# Fitting an antibody to CutA

This site on CutA, a divalent-cation tolerance protein from Alphaproteobacteria, mixes acidic side chains with aromatic rings and aliphatic helix surfaces. A binder must cover the nonpolar parts while replacing the hydrogen bonds that polar groups give up when water is displaced.

Target sequence: MSDIAIVHATFASSEEAETIGRRMVEERIAACVNLLGPCTSIYRWQGKVETATEHRALFKTTPQLARELADQIAALHGYDLPVIEIWPAAAGDAVAGWIDDSTR

Starting antibody Fv: VH: EVQLVQSGAEVKKPGSSVKVSCKASGGTFSKSSVSWVRQAPGQGLEWMGGIIPILDITNYAQKFQGRVTITADESTSTAYMELSSLRSEDTAVYYCARFPLGPNKPTITSWGQGTLVTVSS VL: NFMLTQPHSVSESPGKTVTISCTRSSGSIEKNPVYWYQQRPGSAPTTVIYRNSNRPSGVPDRFSGSIDSSSNSASLTISGLKTEDEADYYCQSEDSSVSYVVFGGGTKLTVL

Computed backbone of the complex, before any changes:
Amino acid sequence: MSDIAIVHATFASSEEAETIGRRMVEERIAACVNLLGPCTSIYRWQGKVETATEHRALFKTTPQLARELADQIAALHGYDLPVIEIWPAAAGDAVAGWIDDSTR
Amino acid sequence: EVQLVQSGAEVKKPGSSVKVSCKASGGTFSKSSVSWVRQAPGQGLEWMGGIIPILDITNYAQKFQGRVTITADESTSTAYMELSSLRSEDTAVYYCARFPLGPNKPTITSWGQGTLVTVSS
Amino acid sequence: NFMLTQPHSVSESPGKTVTISCTRSSGSIEKNPVYWYQQRPGSAPTTVIYRNSNRPSGVPDRFSGSIDSSSNSASLTISGLKTEDEADYYCQSEDSSVSYVVFGGGTKLTVL
Repeated sequence: MSDIAIVHATFASSEEAETIGRRMVEERIAACVNLLGPCTSIYRWQGKVETATEHRALFKTTPQLARELADQIAALHGYDLPVIEIWPAAAGDAVAGWIDDSTR
Repeated sequence: EVQLVQSGAEVKKPGSSVKVSCKASGGTFSKSSVSWVRQAPGQGLEWMGGIIPILDITNYAQKFQGRVTITADESTSTAYMELSSLRSEDTAVYYCARFPLGPNKPTITSWGQGTLVTVSS
Repeated sequence: NFMLTQPHSVSESPGKTVTISCTRSSGSIEKNPVYWYQQRPGSAPTTVIYRNSNRPSGVPDRFSGSIDSSSNSASLTISGLKTEDEADYYCQSEDSSVSYVVFGGGTKLTVL
């Protein structure tokens, strides 16, 4: 088992998630992206509980690139305060090697 | 606060095209969604389409697909709407607007002042 | 692909309360936030309610918004009506899967 990083983000539309996801893979900041589709988000905003549909993506990269990936997603993201999370993870050595070879 | 300033009124003949501009100032342009909304005399608001400049994402209402082209120039912070094959029914005020889409977006819509396009023989 | 249906017109006296409805034909109104715009003659629209029930700065607290999941509808309520509230009012929402915007047909508010 070898260390990898997962970056999770939610987007306003599937088009935004796919466009940003494709760009991060093309620029070799992520090895791949999984477009997980819609979710129902329930959140507090200015003292009120609100509900909305969002679209999820999981990006896989190296631990060394995780912060740059999150910063690049934020730079392209349409939200004022996008929720972008880094999850430390482990994968089999062959998968981690492929992630390393697929990124900068 | 974002301000949207549109090009001036136009008079067009049927079958021609019109291109309306929308210059943004006082905010971030490239990450913003810019939409075009028209209003025929005495009628309601009708969304035509929109663009997200930094992602080059465009979407068009089905009614206008094939006749409308929406573009943006990030260097001038200007969006454009071109409507072709004009008909008398296209006489309307055309607004550009920045709509908040989804949660955690800027909370209010910014509207341009509107551009009257008159299509007459 | 959905519609937002509003009454064509409503009227009420100064000082009273009016409610303007906005019914969504398909998809959940609860999961697709509703916006309300005021438009006076000759002017661009302005936002009076965003994301169902929030007021922008400068909008009086006599304007309020709500949703009702059981009827799949939103409402704009204006209490303490003033003559300056006479305007057209539009609701707006979106399709949850794409960046399409839909407006209601608009409601003319007359203050008698």

Residues are numbered sequentially along each chain. All structures and outcomes here are predictions from a structural model, plausible but unverified by experiment.

## Round 1: heavy-chain K31Q/K105Y

Placed in the starting design, K31Q/K105Y seems highly unfavorable to predicted binding. Heavy-chain K31 originally hydrogen-bonds to the target backbone at A74 and H77, and heavy-chain K105 at G78. The variant cannot be placed reliably, and neither substitution can be blamed alone.

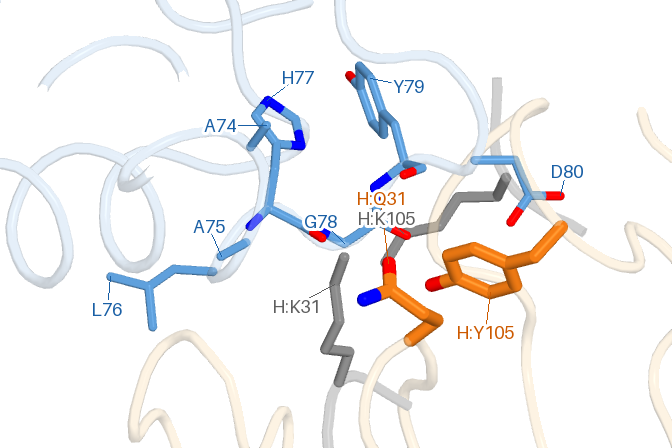
Heavy-chain K31Q/K105Y overlaid on the earlier pose near target A74 to D80, with old side chains gray, new ones orange and target residues blue. In every panel, a dashed line is a polar contact in that particular model; the text counts only contacts that most of the models share.

## Round 2: heavy-chain I57Y

If the binder undergoes I57Y, its complex is expected to form less readily. This CDR-H2 isoleucine rests against E15 and T19 on a target helix. Tyrosine keeps only E15, and heavy-chain N59 loses its hydrogen bond to that glutamate, suggesting that the ring fits poorly.

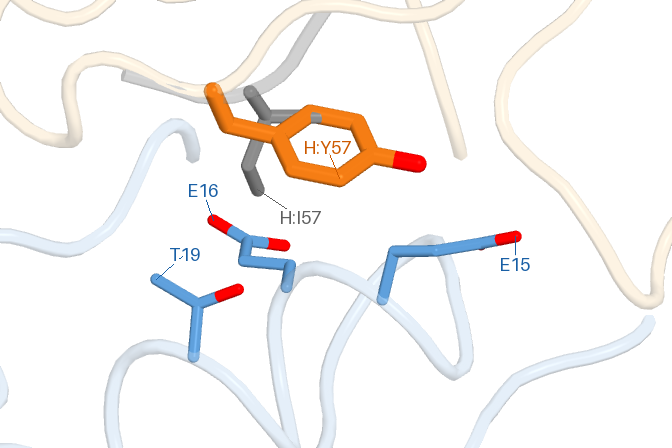
Heavy-chain I57Y beside target E15, E16 and T19.

## Round 3: light-chain S97Y

S97Y roughly matches the running best in predicted binding. In CDR-L3, serine's backbone hydrogen-bonds to target S14. Tyrosine adds backbone bonds with target S14 and E15 and touches P38 and H55. These contacts bring no clear benefit, so serine stays.

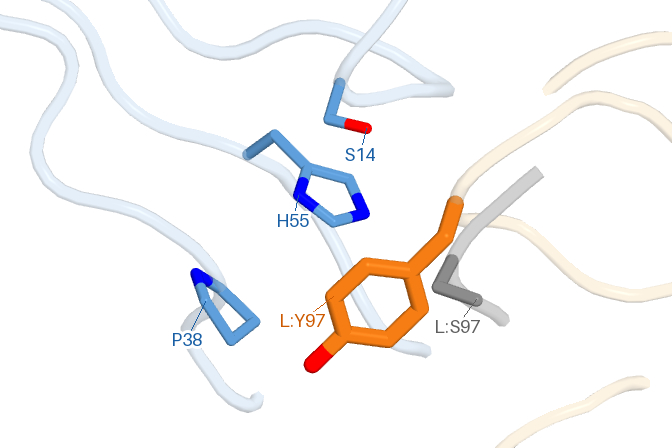
Light-chain S97Y beside target S14, P38 and H55.

## Round 4: heavy-chain N104Y/P106Q

N104Y/P106Q appears favorable to modelled binding and gives a new running best. In CDR-H3, N104 only grazes target W45 and L81, whereas tyrosine lies against target Y43, W45 and Y79 and pairs its backbone with D80. Heavy-chain position 106 trades packing against D80 for a backbone hydrogen bond. Covering the aromatic cluster plausibly helps, although the two contributions are not separated.

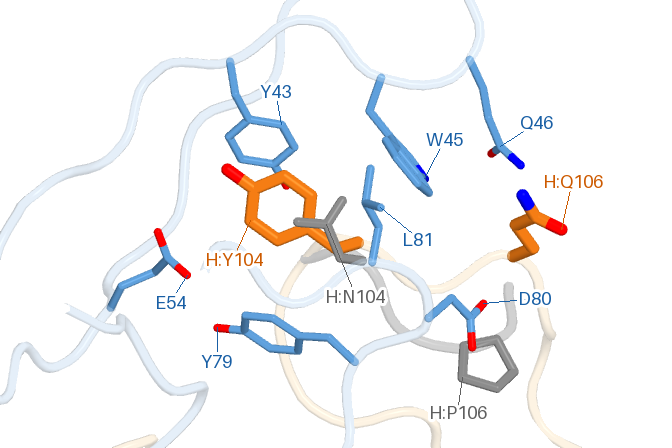
Heavy-chain N104Y/P106Q among target Y43, W45, Y79 and D80.

## Round 5: heavy-chain I57Y

If the updated binder takes I57Y, the complex is again predicted to form less readily. Contact with target T19 disappears as before, along with the bond from heavy-chain N59 to target E15. The repetition points to a local misfit.

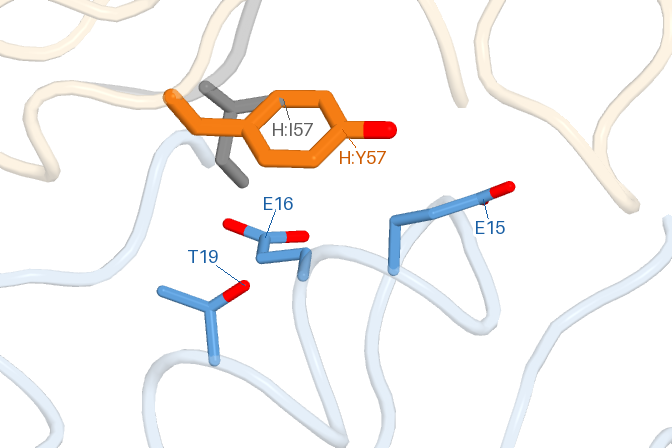
Heavy-chain I57Y near target E15, E16 and T19.

## Round 6: light-chain K31V

K31V stands about level with the running best in computed binding and is not retained. This CDR-L1 lysine touches and hydrogen-bonds to target T40, while valine touches A52 instead. Both pair their backbone with target T53, which may explain the tolerance.

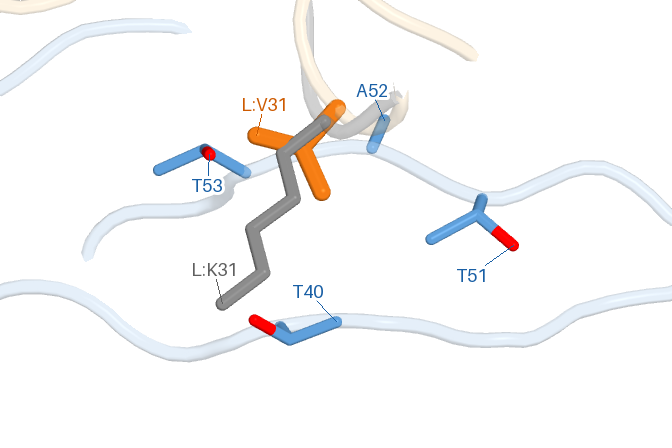
Light-chain K31V beside target T40, A52 and T53.

## Round 7: heavy-chain K31N/I57H

In the running best, K31N/I57H seems unfavorable to predicted binding. Asparagine hydrogen-bonds to the target backbone at A75 and H77, where lysine in this design reaches A74 and A75. Histidine gains a bond to target E15 but, like tyrosine, loses T19. Either substitution could be responsible.

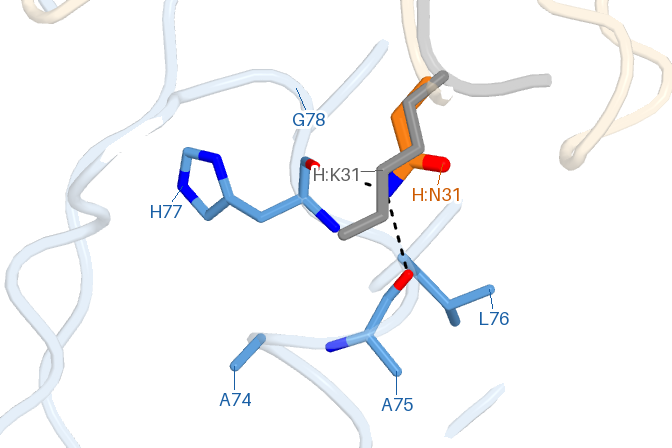
Heavy-chain K31N beside target A74 to G78.

## Round 8: heavy-chain Y104E

With Y104E, the complex is expected to form less readily. Glutamate gives up tyrosine's packing against target Y43, W45 and Y79 and brings a negative charge close to target D80. Lost aromatic contact and charge repulsion probably both contribute.

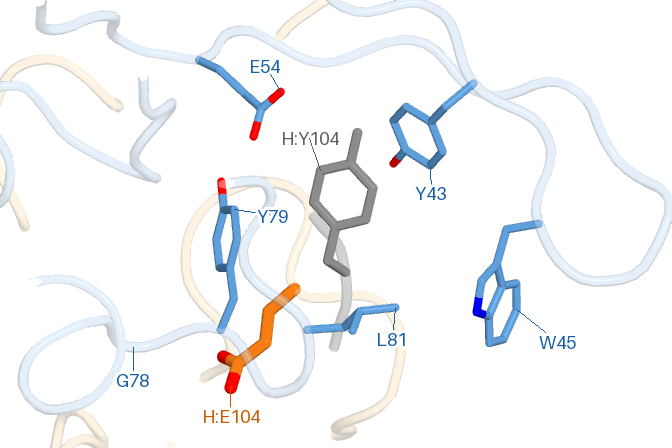
Heavy-chain Y104E among target Y43, W45, E54 and Y79.

## Round 9: light-chain R51K/S97Q

R51K/S97Q is predicted to bind about as well as the running best and is not kept. In CDR-L2, lysine preserves arginine's salt bridge to target E50, though the loop loses hydrogen bonds to target Q46, K48 and E50. Glutamine keeps serine's backbone bond to target S14. The preserved interactions may matter more than the lost ones.

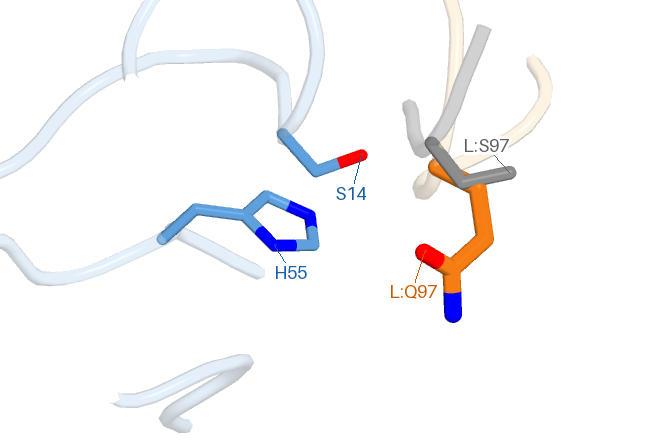
Light-chain S97Q beside target S14 and H55.

## Round 10: heavy-chain K105H

K105H appears favorable to computed binding and joins the running best. Histidine gives up lysine's bond to the target G78 backbone, keeps the backbone bond to W45 and settles against Y79. Nearby, heavy-chain Y104 gains backbone pairing with target L81 and contact with V83, suggesting that the whole loop sits better.

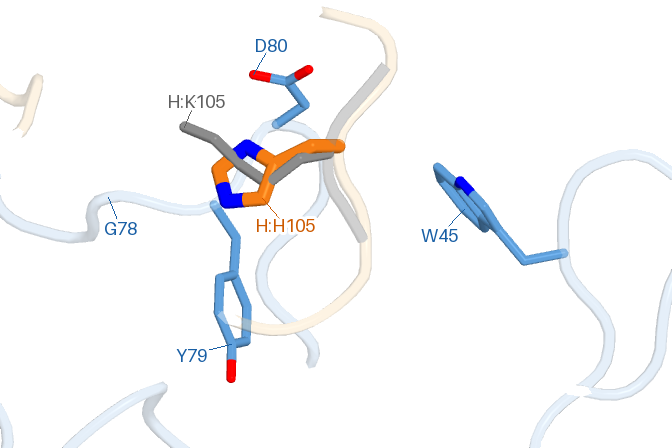
Heavy-chain K105H beside target W45, G78 and Y79.

## Round 11: heavy-chain Y104W/H105L

If the binder undergoes Y104W/H105L, its complex is predicted to form less readily. Tryptophan keeps the aromatic contacts and adds a hydrogen bond to target E54, but touches L81 without tyrosine's backbone pairing. Leucine keeps histidine's partners, while heavy-chain T107 loses its bond to target D80. These mixed changes do not clearly explain the decline.

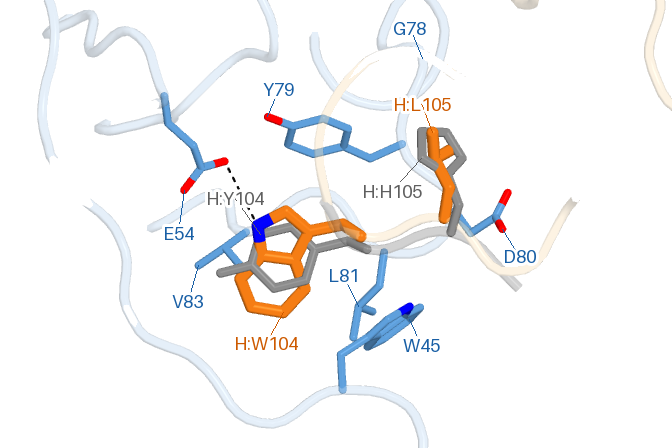
Heavy-chain Y104W/H105L among target W45, E54, Y79 and L81.

## Round 12: heavy-chain L55F

L55F falls far below the running best in predicted binding. This CDR-H2 leucine nestles against the target's helical residues T19, I20 and L76. Phenylalanine keeps these and adds R23, so lost contact is not the explanation. The rigid ring may simply be too bulky.

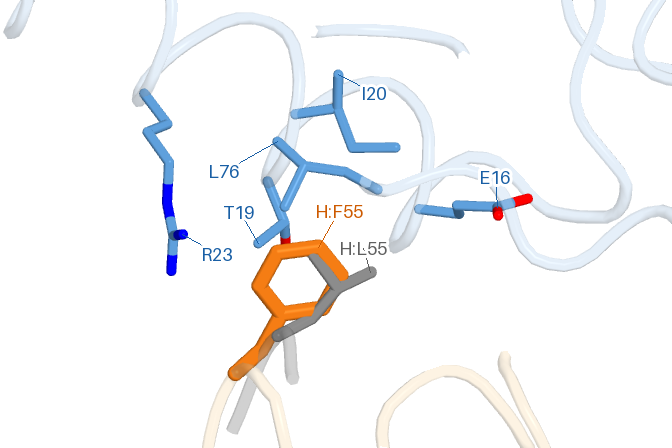
Heavy-chain L55F among target T19, I20, R23 and L76.

## Round 13: heavy-chain Q106R

Q106R seems favorable to modelled binding and is carried forward. Arginine retains glutamine's packing and backbone hydrogen bond with target D80, and its longer side chain also reaches W45. Positive charge may suit the neighboring ring and carboxylate, although no salt bridge is modelled.

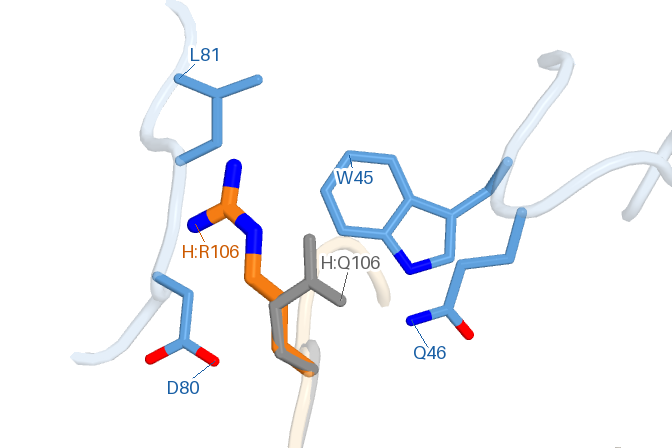
Heavy-chain Q106R beside target W45 and D80.

## Round 14: heavy-chain K31Y

With K31Y, the complex is expected to form far less readily. The CDR-H1 lysine donates hydrogen bonds to the target backbone at A74 and H77, whereas tyrosine finds no stable contact. Carbonyls at this helix end probably favor a flexible, positively charged donor.

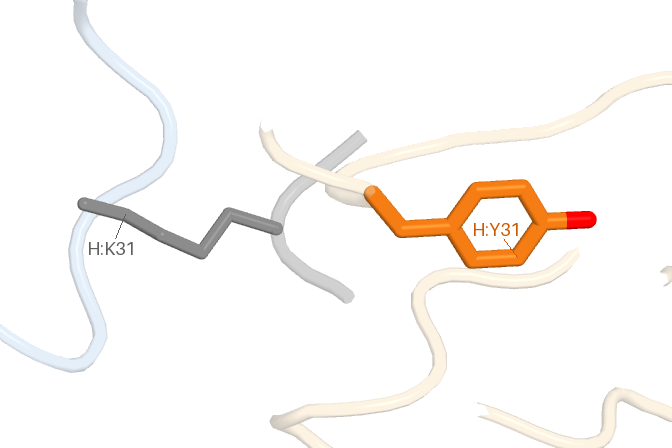
Heavy-chain K31Y with the earlier binder overlaid on the new pose and no target residue near enough to draw.

## Round 15: heavy-chain R106P

R106P greatly underperforms the running best in computed binding. The restored proline still touches target D80 but loses W45 and the backbone hydrogen bond, while heavy-chain Y104 loses target L81 and V83. Proline lacks a backbone NH and restricts loop shape, which could explain these losses.

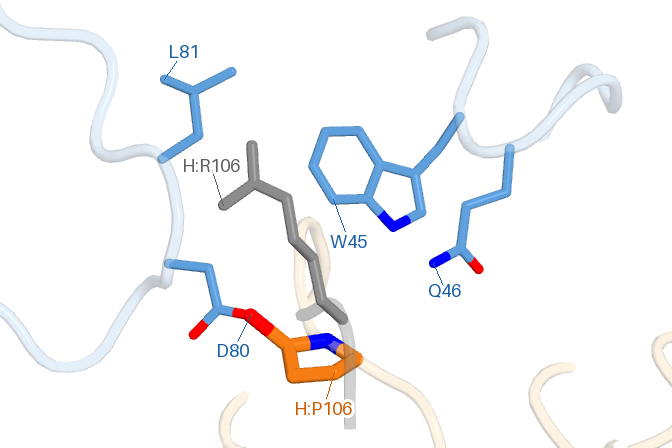
Heavy-chain R106P beside target W45, D80 and L81.

## Round 16: light-chain V98R

V98R seems inconsequential for predicted binding and is not adopted. This CDR-L3 valine only brushes target E15, whereas arginine touches A12 and S13 and bonds to the backbone of A12 and T53. Heavy-chain contacts with target A74, L81 and V83 are lost, perhaps offsetting the gain.

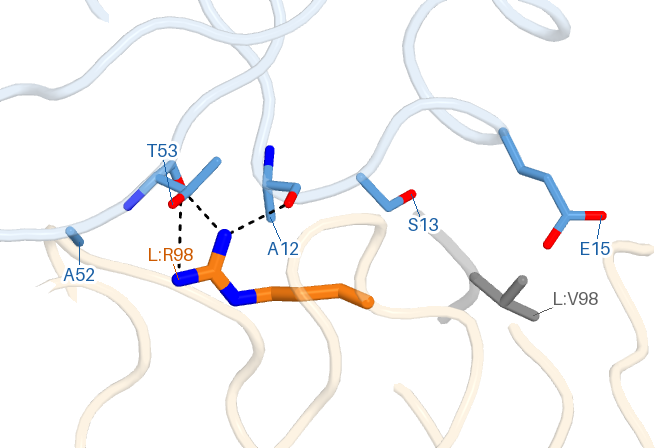
Light-chain V98R among target A12, S13, E15 and T53.

## What CutA asks of a binder

The overall best design carries heavy-chain N104Y/K105H/P106R and is predicted to bind far better than the starting antibody.

Final sequence: VH: EVQLVQSGAEVKKPGSSVKVSCKASGGTFSKSSVSWVRQAPGQGLEWMGGIIPILDITNYAQKFQGRVTITADESTSTAYMELSSLRSEDTAVYYCARFPLGPYHRTITSWGQGTLVTVSS VL: NFMLTQPHSVSESPGKTVTISCTRSSGSIEKNPVYWYQQRPGSAPTTVIYRNSNRPSGVPDRFSGSIDSSSNSASLTISGLKTEDEADYYCQSEDSSVSYVVFGGGTKLTVL

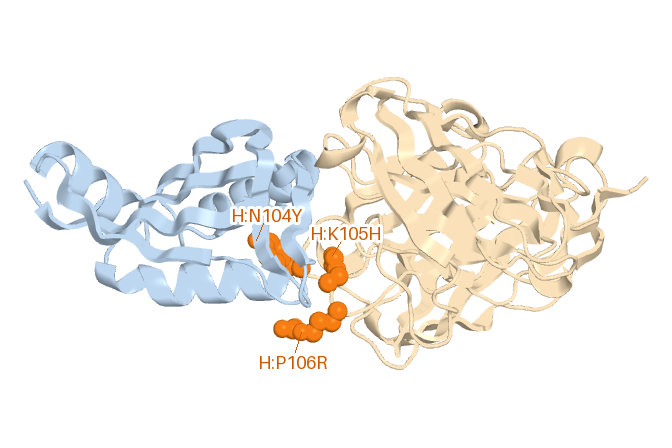
The final complex, with the target pale blue, the binder pale orange and side chains that differ from the start as orange spheres.

The predictions favor a CDR-H3 that covers target Y43, W45 and Y79 while hydrogen-bonding through its backbone to D80 and L81. The best combination tried is tyrosine at heavy-chain 104, histidine at 105 and arginine at 106. Glutamate at 104, proline at 106 and the Y104W/H105L pair are disfavored.

Against the target helices, the predictions favor keeping heavy-chain K31 as a hydrogen-bond donor and heavy-chain L55 and I57 as aliphatic contacts. Aromatic rings at these positions are best avoided, since each one tried lowers predicted binding.

The light-chain positions tested are more tolerant, with every variant keeping the backbone pairing to target T53 and the salt bridge to target E50. Additional light-chain contacts bring no clear predicted gain.